# Mutations of a nanobody against a VRR-NUC domain-containing protein

The target, a VRR-NUC domain-containing protein from Bacillota, has the sequence: MSESNLQTKCLKYLKSQHIYAVNIYGSGRTGKGTPDVLSCINGKFVAFEFKVGNNQMQPDQVIHKKRIEDSGGKHYTPRSIEEFKQIINQLKG

The starting binder, a nanobody (VHH), has the sequence: AVQLQASGGGFVQPGGSLRLSCAASGFYVSDRAMGWFRQAPGKEREFVSAIDRDGDVTLYADSVKGRFTISRDNSKNTVYLQMNSLRAEDTATYYCAAAPHGTSLGLRESDVLYWGQGTQVTVSS

Co-folded model of the target and the binder:
């Protein structure tokens, strides 16, 4: 399964759960390492960086994760739709 | 000095239960993601469970889901792994793991900043 395929499935799940989410496409204008998806879940800023297999976050992605979390947001790196659903269902409470 | 002291391992029959404890010193478990990994002889260390910094999200490997529960007691600076319905396949050294400050555990060994020394769990008749 590709990261793109995982992202598509997860975005569909967010929509089915009526969760506001924005897909971020890399363009020369977005900062390096910006998470793939930004969302609001129960009033909390929640970002997702999708990974498959042994792919790891790049250093600039790790920096974004830290900045988000230091600001009171949440950041996750789901590797499967099942993992993603675990995260979403717990955050919805 | 940073330390993670894992304890609570032992010998147990299949179907039995154990509770592992991981006491931290030198940092607060409440300021980062914490987790458990395990390694059976001759195998790679594998992810077992994680709890995020705020305790809002818990994650489990498929092989332990429904049987193991991760929890945290911030007042004791300790993370727990309650292991129920143990099987022979759960036999391993169990390691407590801490992510960097302010981060969630990414379910990968490479994201771990501090490791405990481990505690042995042996499930046998």
């Amino acid at each position: 399964m590709s990261e793109s395929n995982l992202q598509t499935k997860c975005l569909k799940y967010l929509k089915s759960q009526h969760i506001y989410a924005v897909n971020i496409y890399g363009s020369g204008r977005t900062g390096k390492g910006t998470p793939d998806v930004l969302s609001c879940i129960n009033g909390k800023f929640v970002a997702f960086e999708f990974k498959v297999g042994n792919n790891q976050m790049q250093p600039d992605q790790v920096i974004h994760k830290k900045r988000i979390e230091d600001s009171g947001g949440k950041h996750y790196t789901p590797r499967s739709i099942e993992e993603f659903k675990q995260i979403i269902n717990q955050l919805k409470g | 000095a940073v330390q993670l002291q894992a304890s609570g391992g032992g010998f147990v029959q299949p179907g039995g239960s154990l509770r592992l404890s991981c006491a931290a010193s030198g940092f607060y478990v409440s300021d980062r993601a914490m987790g458990w990994f395990r390694q059976a002889p001759g195998k790679e260390r594998e992810f077992v469970s994680a709890i995020d910094r705020d305790g809002d999200v818990t994650l489990y490997a498929d092989s332990v889901k429904g049987r193991f529960t991760i929890s945290r007691d911030n007042s004791k600076n300790t993370v727990y792994l309650q292991m129920n319905s143990l099987r022979a396949e759960d036999t391993a050294t169990y390691y407590c793991a801490a992510a960097p400050h302010g981060t969630s555990l990414g379910l990968r060994e490479s994201d771990v900043l501090y490791w405990g020394q481990g505690t042995q769990v042996t499930v046998s008749s």

The site spans target helices bearing E69 and E83 to L91, strand residues K74 and Y76, and loops bearing N54, Q56 and R79. The starting binder meets the helices and strand with CDR2, and the loops with CDR3. Numbering is sequential along each chain and follows no antibody scheme. Nothing here is measured: structures and effects on binding alike are a model's predictions.

## Step 1: V57Y and P100E

Swapping in V57Y and P100E is predicted to leave the nanobody a far weaker binder than the start. In CDR2, V57 rests against target Y76, I87, Q90 and L91, while P100 in CDR3 has no stable partner. The variant cannot be placed reliably. Tyrosine may crowd this largely hydrophobic patch, or losing proline may loosen CDR3.

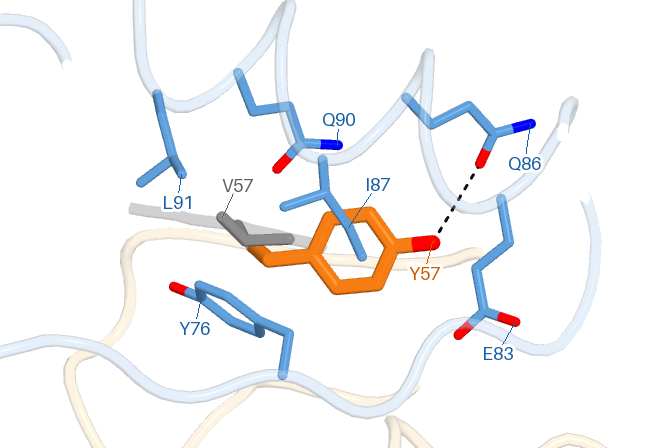
V57Y beside target Y76, I87, Q90 and L91, with the old side chain gray, the new one orange and target residues blue. Each close-up shows one of several predicted models, with close polar atoms joined by dashes; some don't hold up in repeat predictions, and the text doesn't count them.

## Step 2: L59T and G106T

Given L59T and G106T, the model expects improved binding, and both are carried forward. In CDR2, threonine only grazes target E83 and Q86, where L59 packed. In CDR3, T106 hydrogen-bonds to target E83, whereas glycine merely brushed R79.

Elsewhere, binder H101 gains packing and a hydrogen bond with target E69, and the binder's Y60 backbone bonds to target Q86. Binder D52 and R53 lose their hydrogen bonds to target Y76 and the E69 backbone, respectively, and V57 stops packing against target Q90. The new contacts plausibly outweigh the losses, though this step cannot separate the mutations.

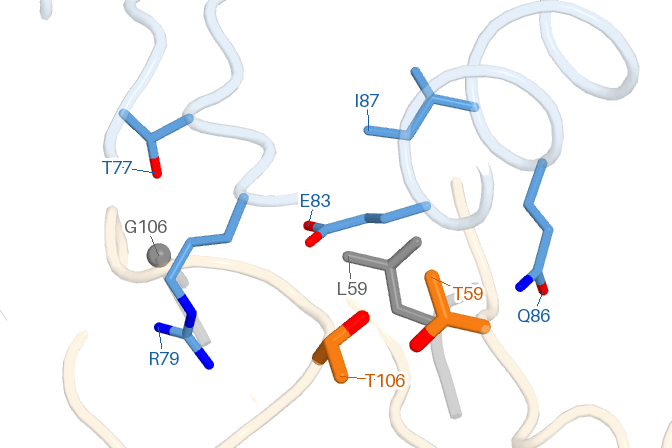
L59T and G106T near target R79, E83 and Q86.

## Step 3: V57A and D111S

This binder carries V57A and D111S, and is predicted to fall far short of the running best. V57 had covered target Y76 and I87, while D111 in CDR3 had no lasting contact. No dependable pose emerges. Alanine may be too small to cover the patch, although D111 could matter indirectly.

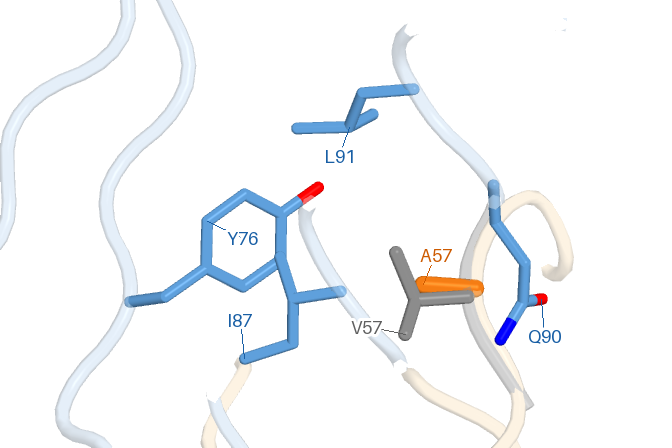
V57A laid onto the earlier design's pose, with target Y76, I87, Q90 and L91.

## Step 4: G102A and R108S

With G102A and R108S in place, the binder is expected to perform far below the running best. In CDR3, the G102 backbone had hydrogen-bonded to target T77, and R108 to target N54 and the G53 backbone, despite the nearby positive charge of R79. The variant's placement is uncertain. An added methyl may disturb the loop at 102, and serine probably lacks arginine's reach.

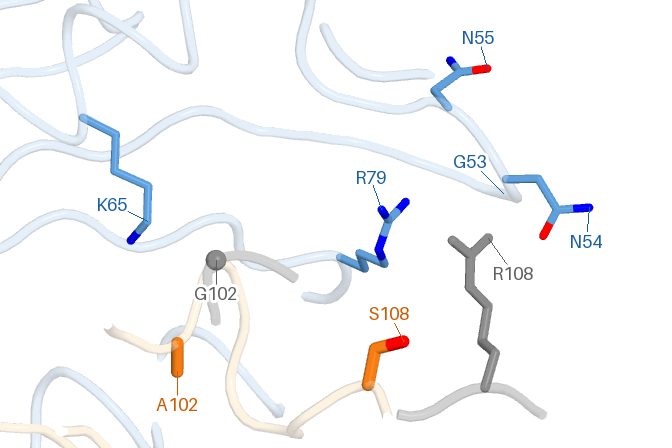
G102A and R108S with target G53, N54, K65 and R79.

## Step 5: D52M

Swapping in D52M makes for a far weaker binder in the model. D52 in CDR2 only skims target Y76 in the running best, yet methionine leaves no reliable pose. So light a contact does not explain the loss; perhaps a short polar side chain supports the loop where a long hydrophobic one cannot fit.

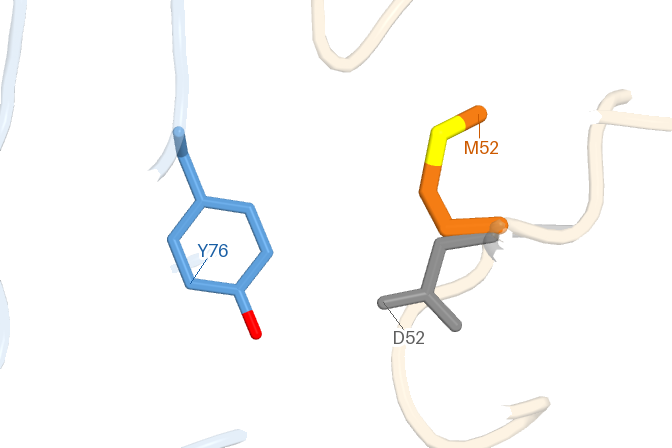
D52M laid onto the earlier design's pose, beside target Y76.

## Step 6: Y28T and H101F

Given Y28T and H101F, predicted binding improves, and both join the running best. Position 28 in CDR1 has no steady partner before or after. H101 had packed against target K65 and E69 and hydrogen-bonded to E69; F101 instead lies against helical V62, K65 and K66. A nonpolar ring plausibly suits valine and the hydrocarbon stems of the lysines.

Binder D52 also regains its hydrogen bond to target Y76 and packs against it, while binder D56 settles against target K74. The contacts point toward H101F, but a contribution from Y28T cannot be excluded.

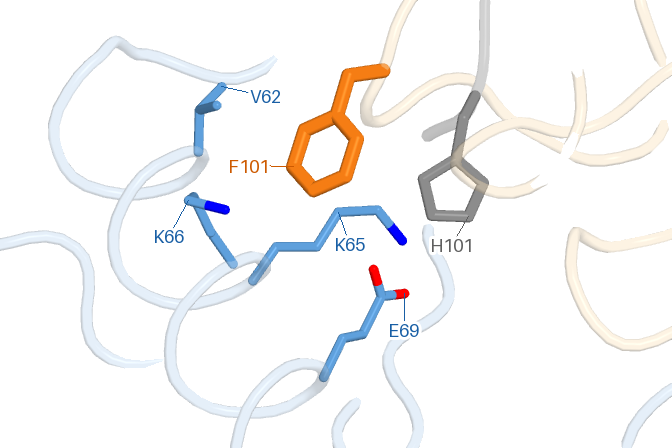
H101F with target V62, K65, K66 and E69.

## Step 7: G102K

The binder carrying G102K is predicted to underperform the running best by a wide margin. Glycine's backbone hydrogen bond to target T77 gives way to lysine packing against target V62. This part of CDR3 probably needs glycine's small size or backbone freedom, and the new contact does not compensate.

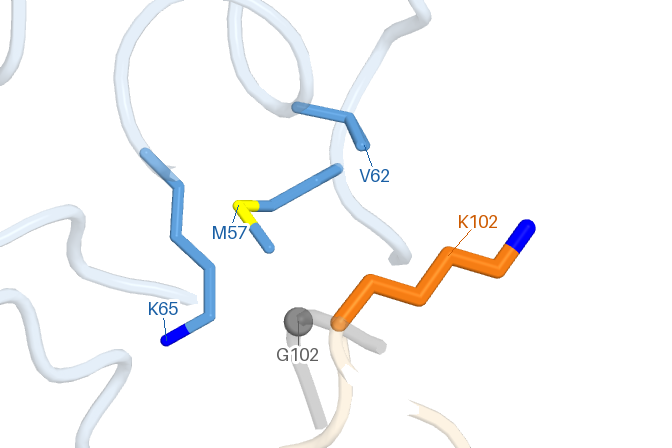
G102K with target M57, V62 and K65.

## Step 8: D56R and R108W

With D56R and R108W in place, modelled binding falls far below the running best. D56 in CDR2 had packed against target K74 and formed a salt bridge with it. R108 had hydrogen-bonded to target G53 and N54 and leaned on R79. No trustworthy pose remains. Arginine at 56 could repel K74, and tryptophan may be too bulky beside the target loops.

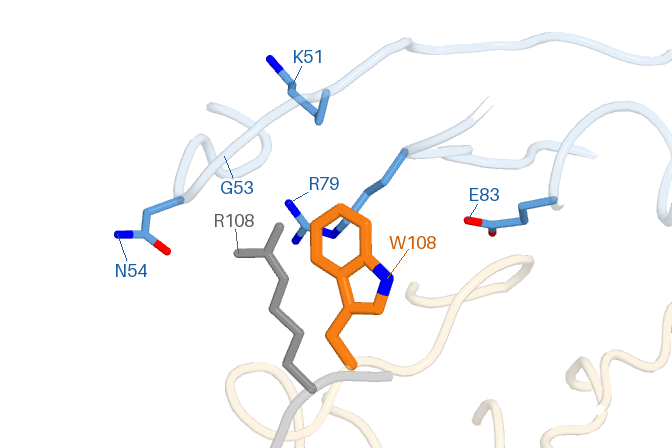
R108W laid onto the earlier design's pose, with target G53, N54 and R79.

## Step 9: V29I

Swapping in V29I is expected to weaken binding. Neither residue makes a sustained target contact from this CDR1 position, so the contacts do not explain the result. The extra carbon may alter packing within the nanobody.

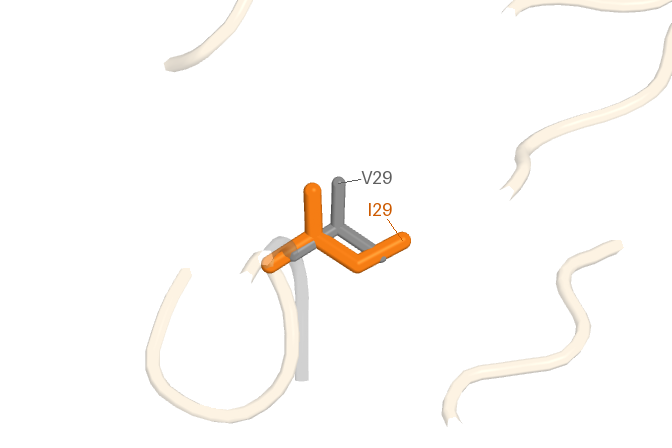
V29I, with no target residue close enough to be drawn.

## Step 10: T59L

Given T59L, the model expects stronger binding, and this return to the starting residue is kept. T59 had packed only against target Q86, whereas leucine reaches E83 too, plausibly covering more of their aliphatic stems. The gain comes even though the binder's G102 backbone loses its hydrogen bond to target T77. It also suggests that G106T drove the improvement in step 2, although the background has since changed.

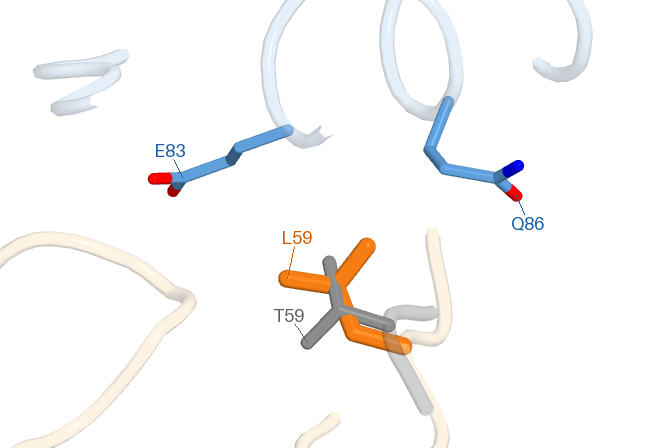
T59L with target E83 and Q86.

## Step 11: F101L

This variant carries F101L and is computed to bind less well than the running best. Phenylalanine had spanned target V62, K65 and K66, but leucine holds no consistent contact. Hydrophobicity alone therefore seems insufficient, and the ring's broad face and reach probably matter on this helix.

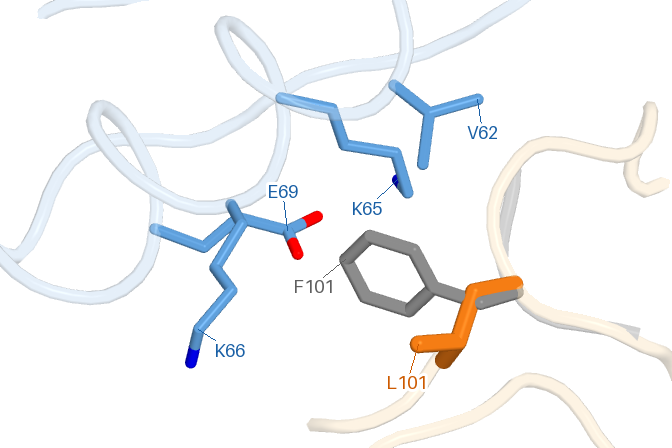
F101L with target V62, K65, K66 and E69.

## Step 12: R53V

With R53V in place, the binder is predicted to underperform the running best. R53 in CDR2 had lain against target E69 and formed a salt bridge with it, while valine finds no stable partner. The likely cost is the loss of the length and positive charge needed to engage that glutamate.

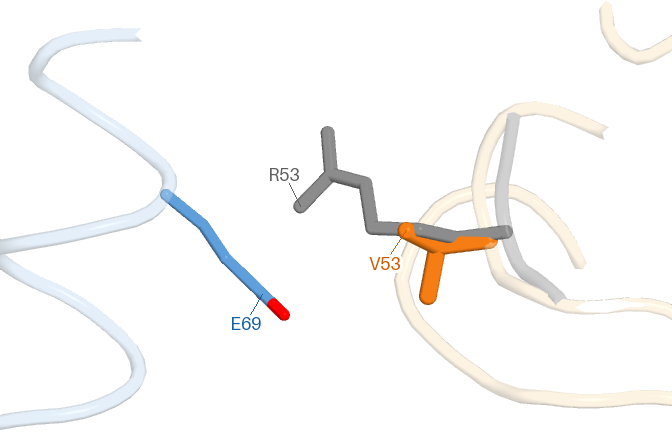
R53V beside target E69.

## Step 13: D52Y and S104K

Swapping in D52Y and S104K leaves a far weaker binder by the model's estimate. D52 had packed against and hydrogen-bonded to target Y76. S104 in CDR3 had rested on target R79 and hydrogen-bonded to E83 and, through its backbone, to T77. The variant has no well-defined pose. Both mutations enlarge a small polar residue, so either could crowd the interface.

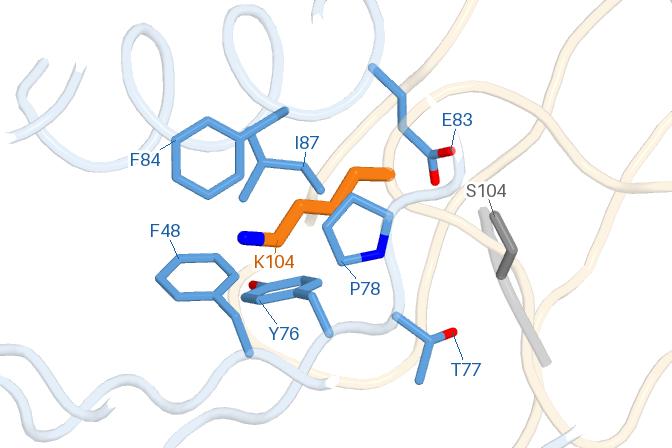
S104K laid onto the earlier design's pose, with target Y76, T77, E83 and I87.

## Step 14: V57Y and R108T

Given V57Y and R108T, expected binding is greatly diminished. V57 had nestled among target Y76, I87, Q90 and L91, while R108 in the running best merely sits near the like charge of target R79. The complex cannot be modelled with confidence. Any relief from that repulsion seems outweighed, perhaps by tyrosine's bulk, though neither mutation is tested alone.

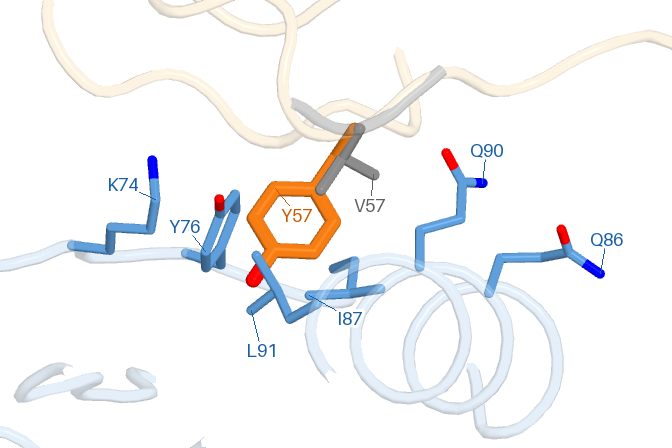
V57Y laid onto the earlier design's pose, with target Y76, I87, Q90 and L91.

## Step 15: L59H and S104W

The binder carrying L59H and S104W is predicted to trail far behind the running best. L59 had covered target E83 and Q86, and S104 had engaged target T77, R79 and E83. No convincing pose is found. Histidine may pack less well than leucine, and tryptophan may not fit the space that serine occupies.

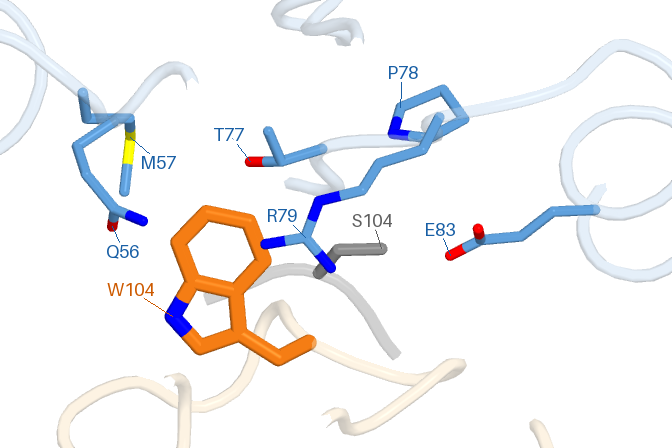
S104W with target Q56, M57, T77, R79 and E83.

## Step 16: D56N and D111S

With D56N and D111S in place, the binder is expected to fare far worse than the running best. N56 only brushes target K74, Q90 and L91, giving up aspartate's packing and salt bridge with K74. Position 111 loses a faint contact with target Q56, and binder F101 no longer packs against target K66. Because asparagine is close to aspartate in size, the missing charge at 56 is a plausible cause, but D111S may share responsibility.

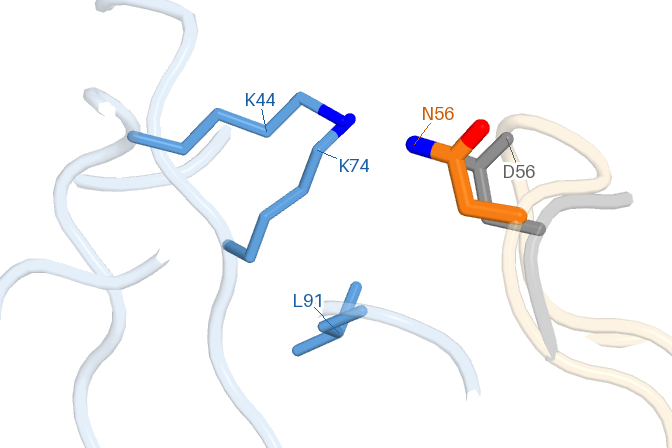
D56N with target K44, K74 and L91.

## Step 17: D56P and G102R

Swapping in D56P and G102R is predicted to weaken binding greatly. Proline forfeits the packing and salt bridge with target K74 and just grazes Q90. G102 had lightly touched target M57, K65 and T77, whereas arginine makes no lasting contact. Besides removing a charge pair, the mutations may distort both loops by restricting their backbones.

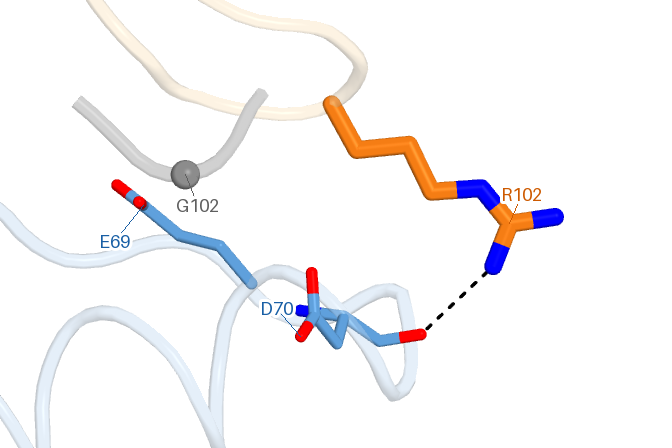
G102R with target E69 and D70, the old binder laid onto the new pose.

## The resulting design

The best design overall is that of step 10, which differs from the start by Y28T, H101F and G106T. It is predicted to bind far better than the start, with moderate confidence in the modelled interface.

Its sequence is: AVQLQASGGGFVQPGGSLRLSCAASGFTVSDRAMGWFRQAPGKEREFVSAIDRDGDVTLYADSVKGRFTISRDNSKNTVYLQMNSLRAEDTATYYCAAAPFGTSLTLRESDVLYWGQGTQVTVSS

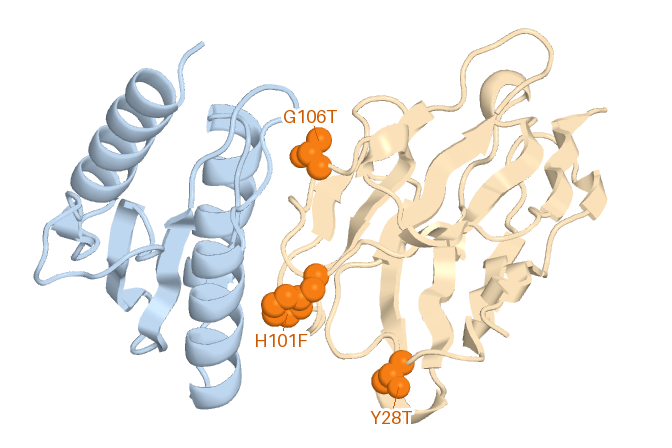
The whole final complex, with the target pale blue, the binder pale orange and the side chains that differ from the start as orange spheres.

## What this target wants from a binder

In CDR2, the predictions favor complementary charges beside a hydrophobic center. Acidic D54 and D56 pair with target K74, basic R53 pairs with target E69, and short, polar D52 hydrogen-bonds to target Y76. Compact V57 covers the patch around target Y76, I87 and L91, T58 hydrogen-bonds to target Q90, and leucine is preferred to threonine at 59, against target E83 and Q86.

In CDR3, they favor aromatic F101 against target V62, K65 and K66, followed by glycine at 102. Small hydroxyl-bearing residues at 104 and 106 hydrogen-bond to target E83, as does the backbone of binder L105, which also packs against target Y76.

The clearest mutations to avoid are those predicted to weaken binding on their own: D52M and G102K most severely, then R53V, F101L and V29I. Resizing V57, enlarging S104 and replacing D56, R108 or D111 are also disfavored, but that evidence comes only from paired mutations.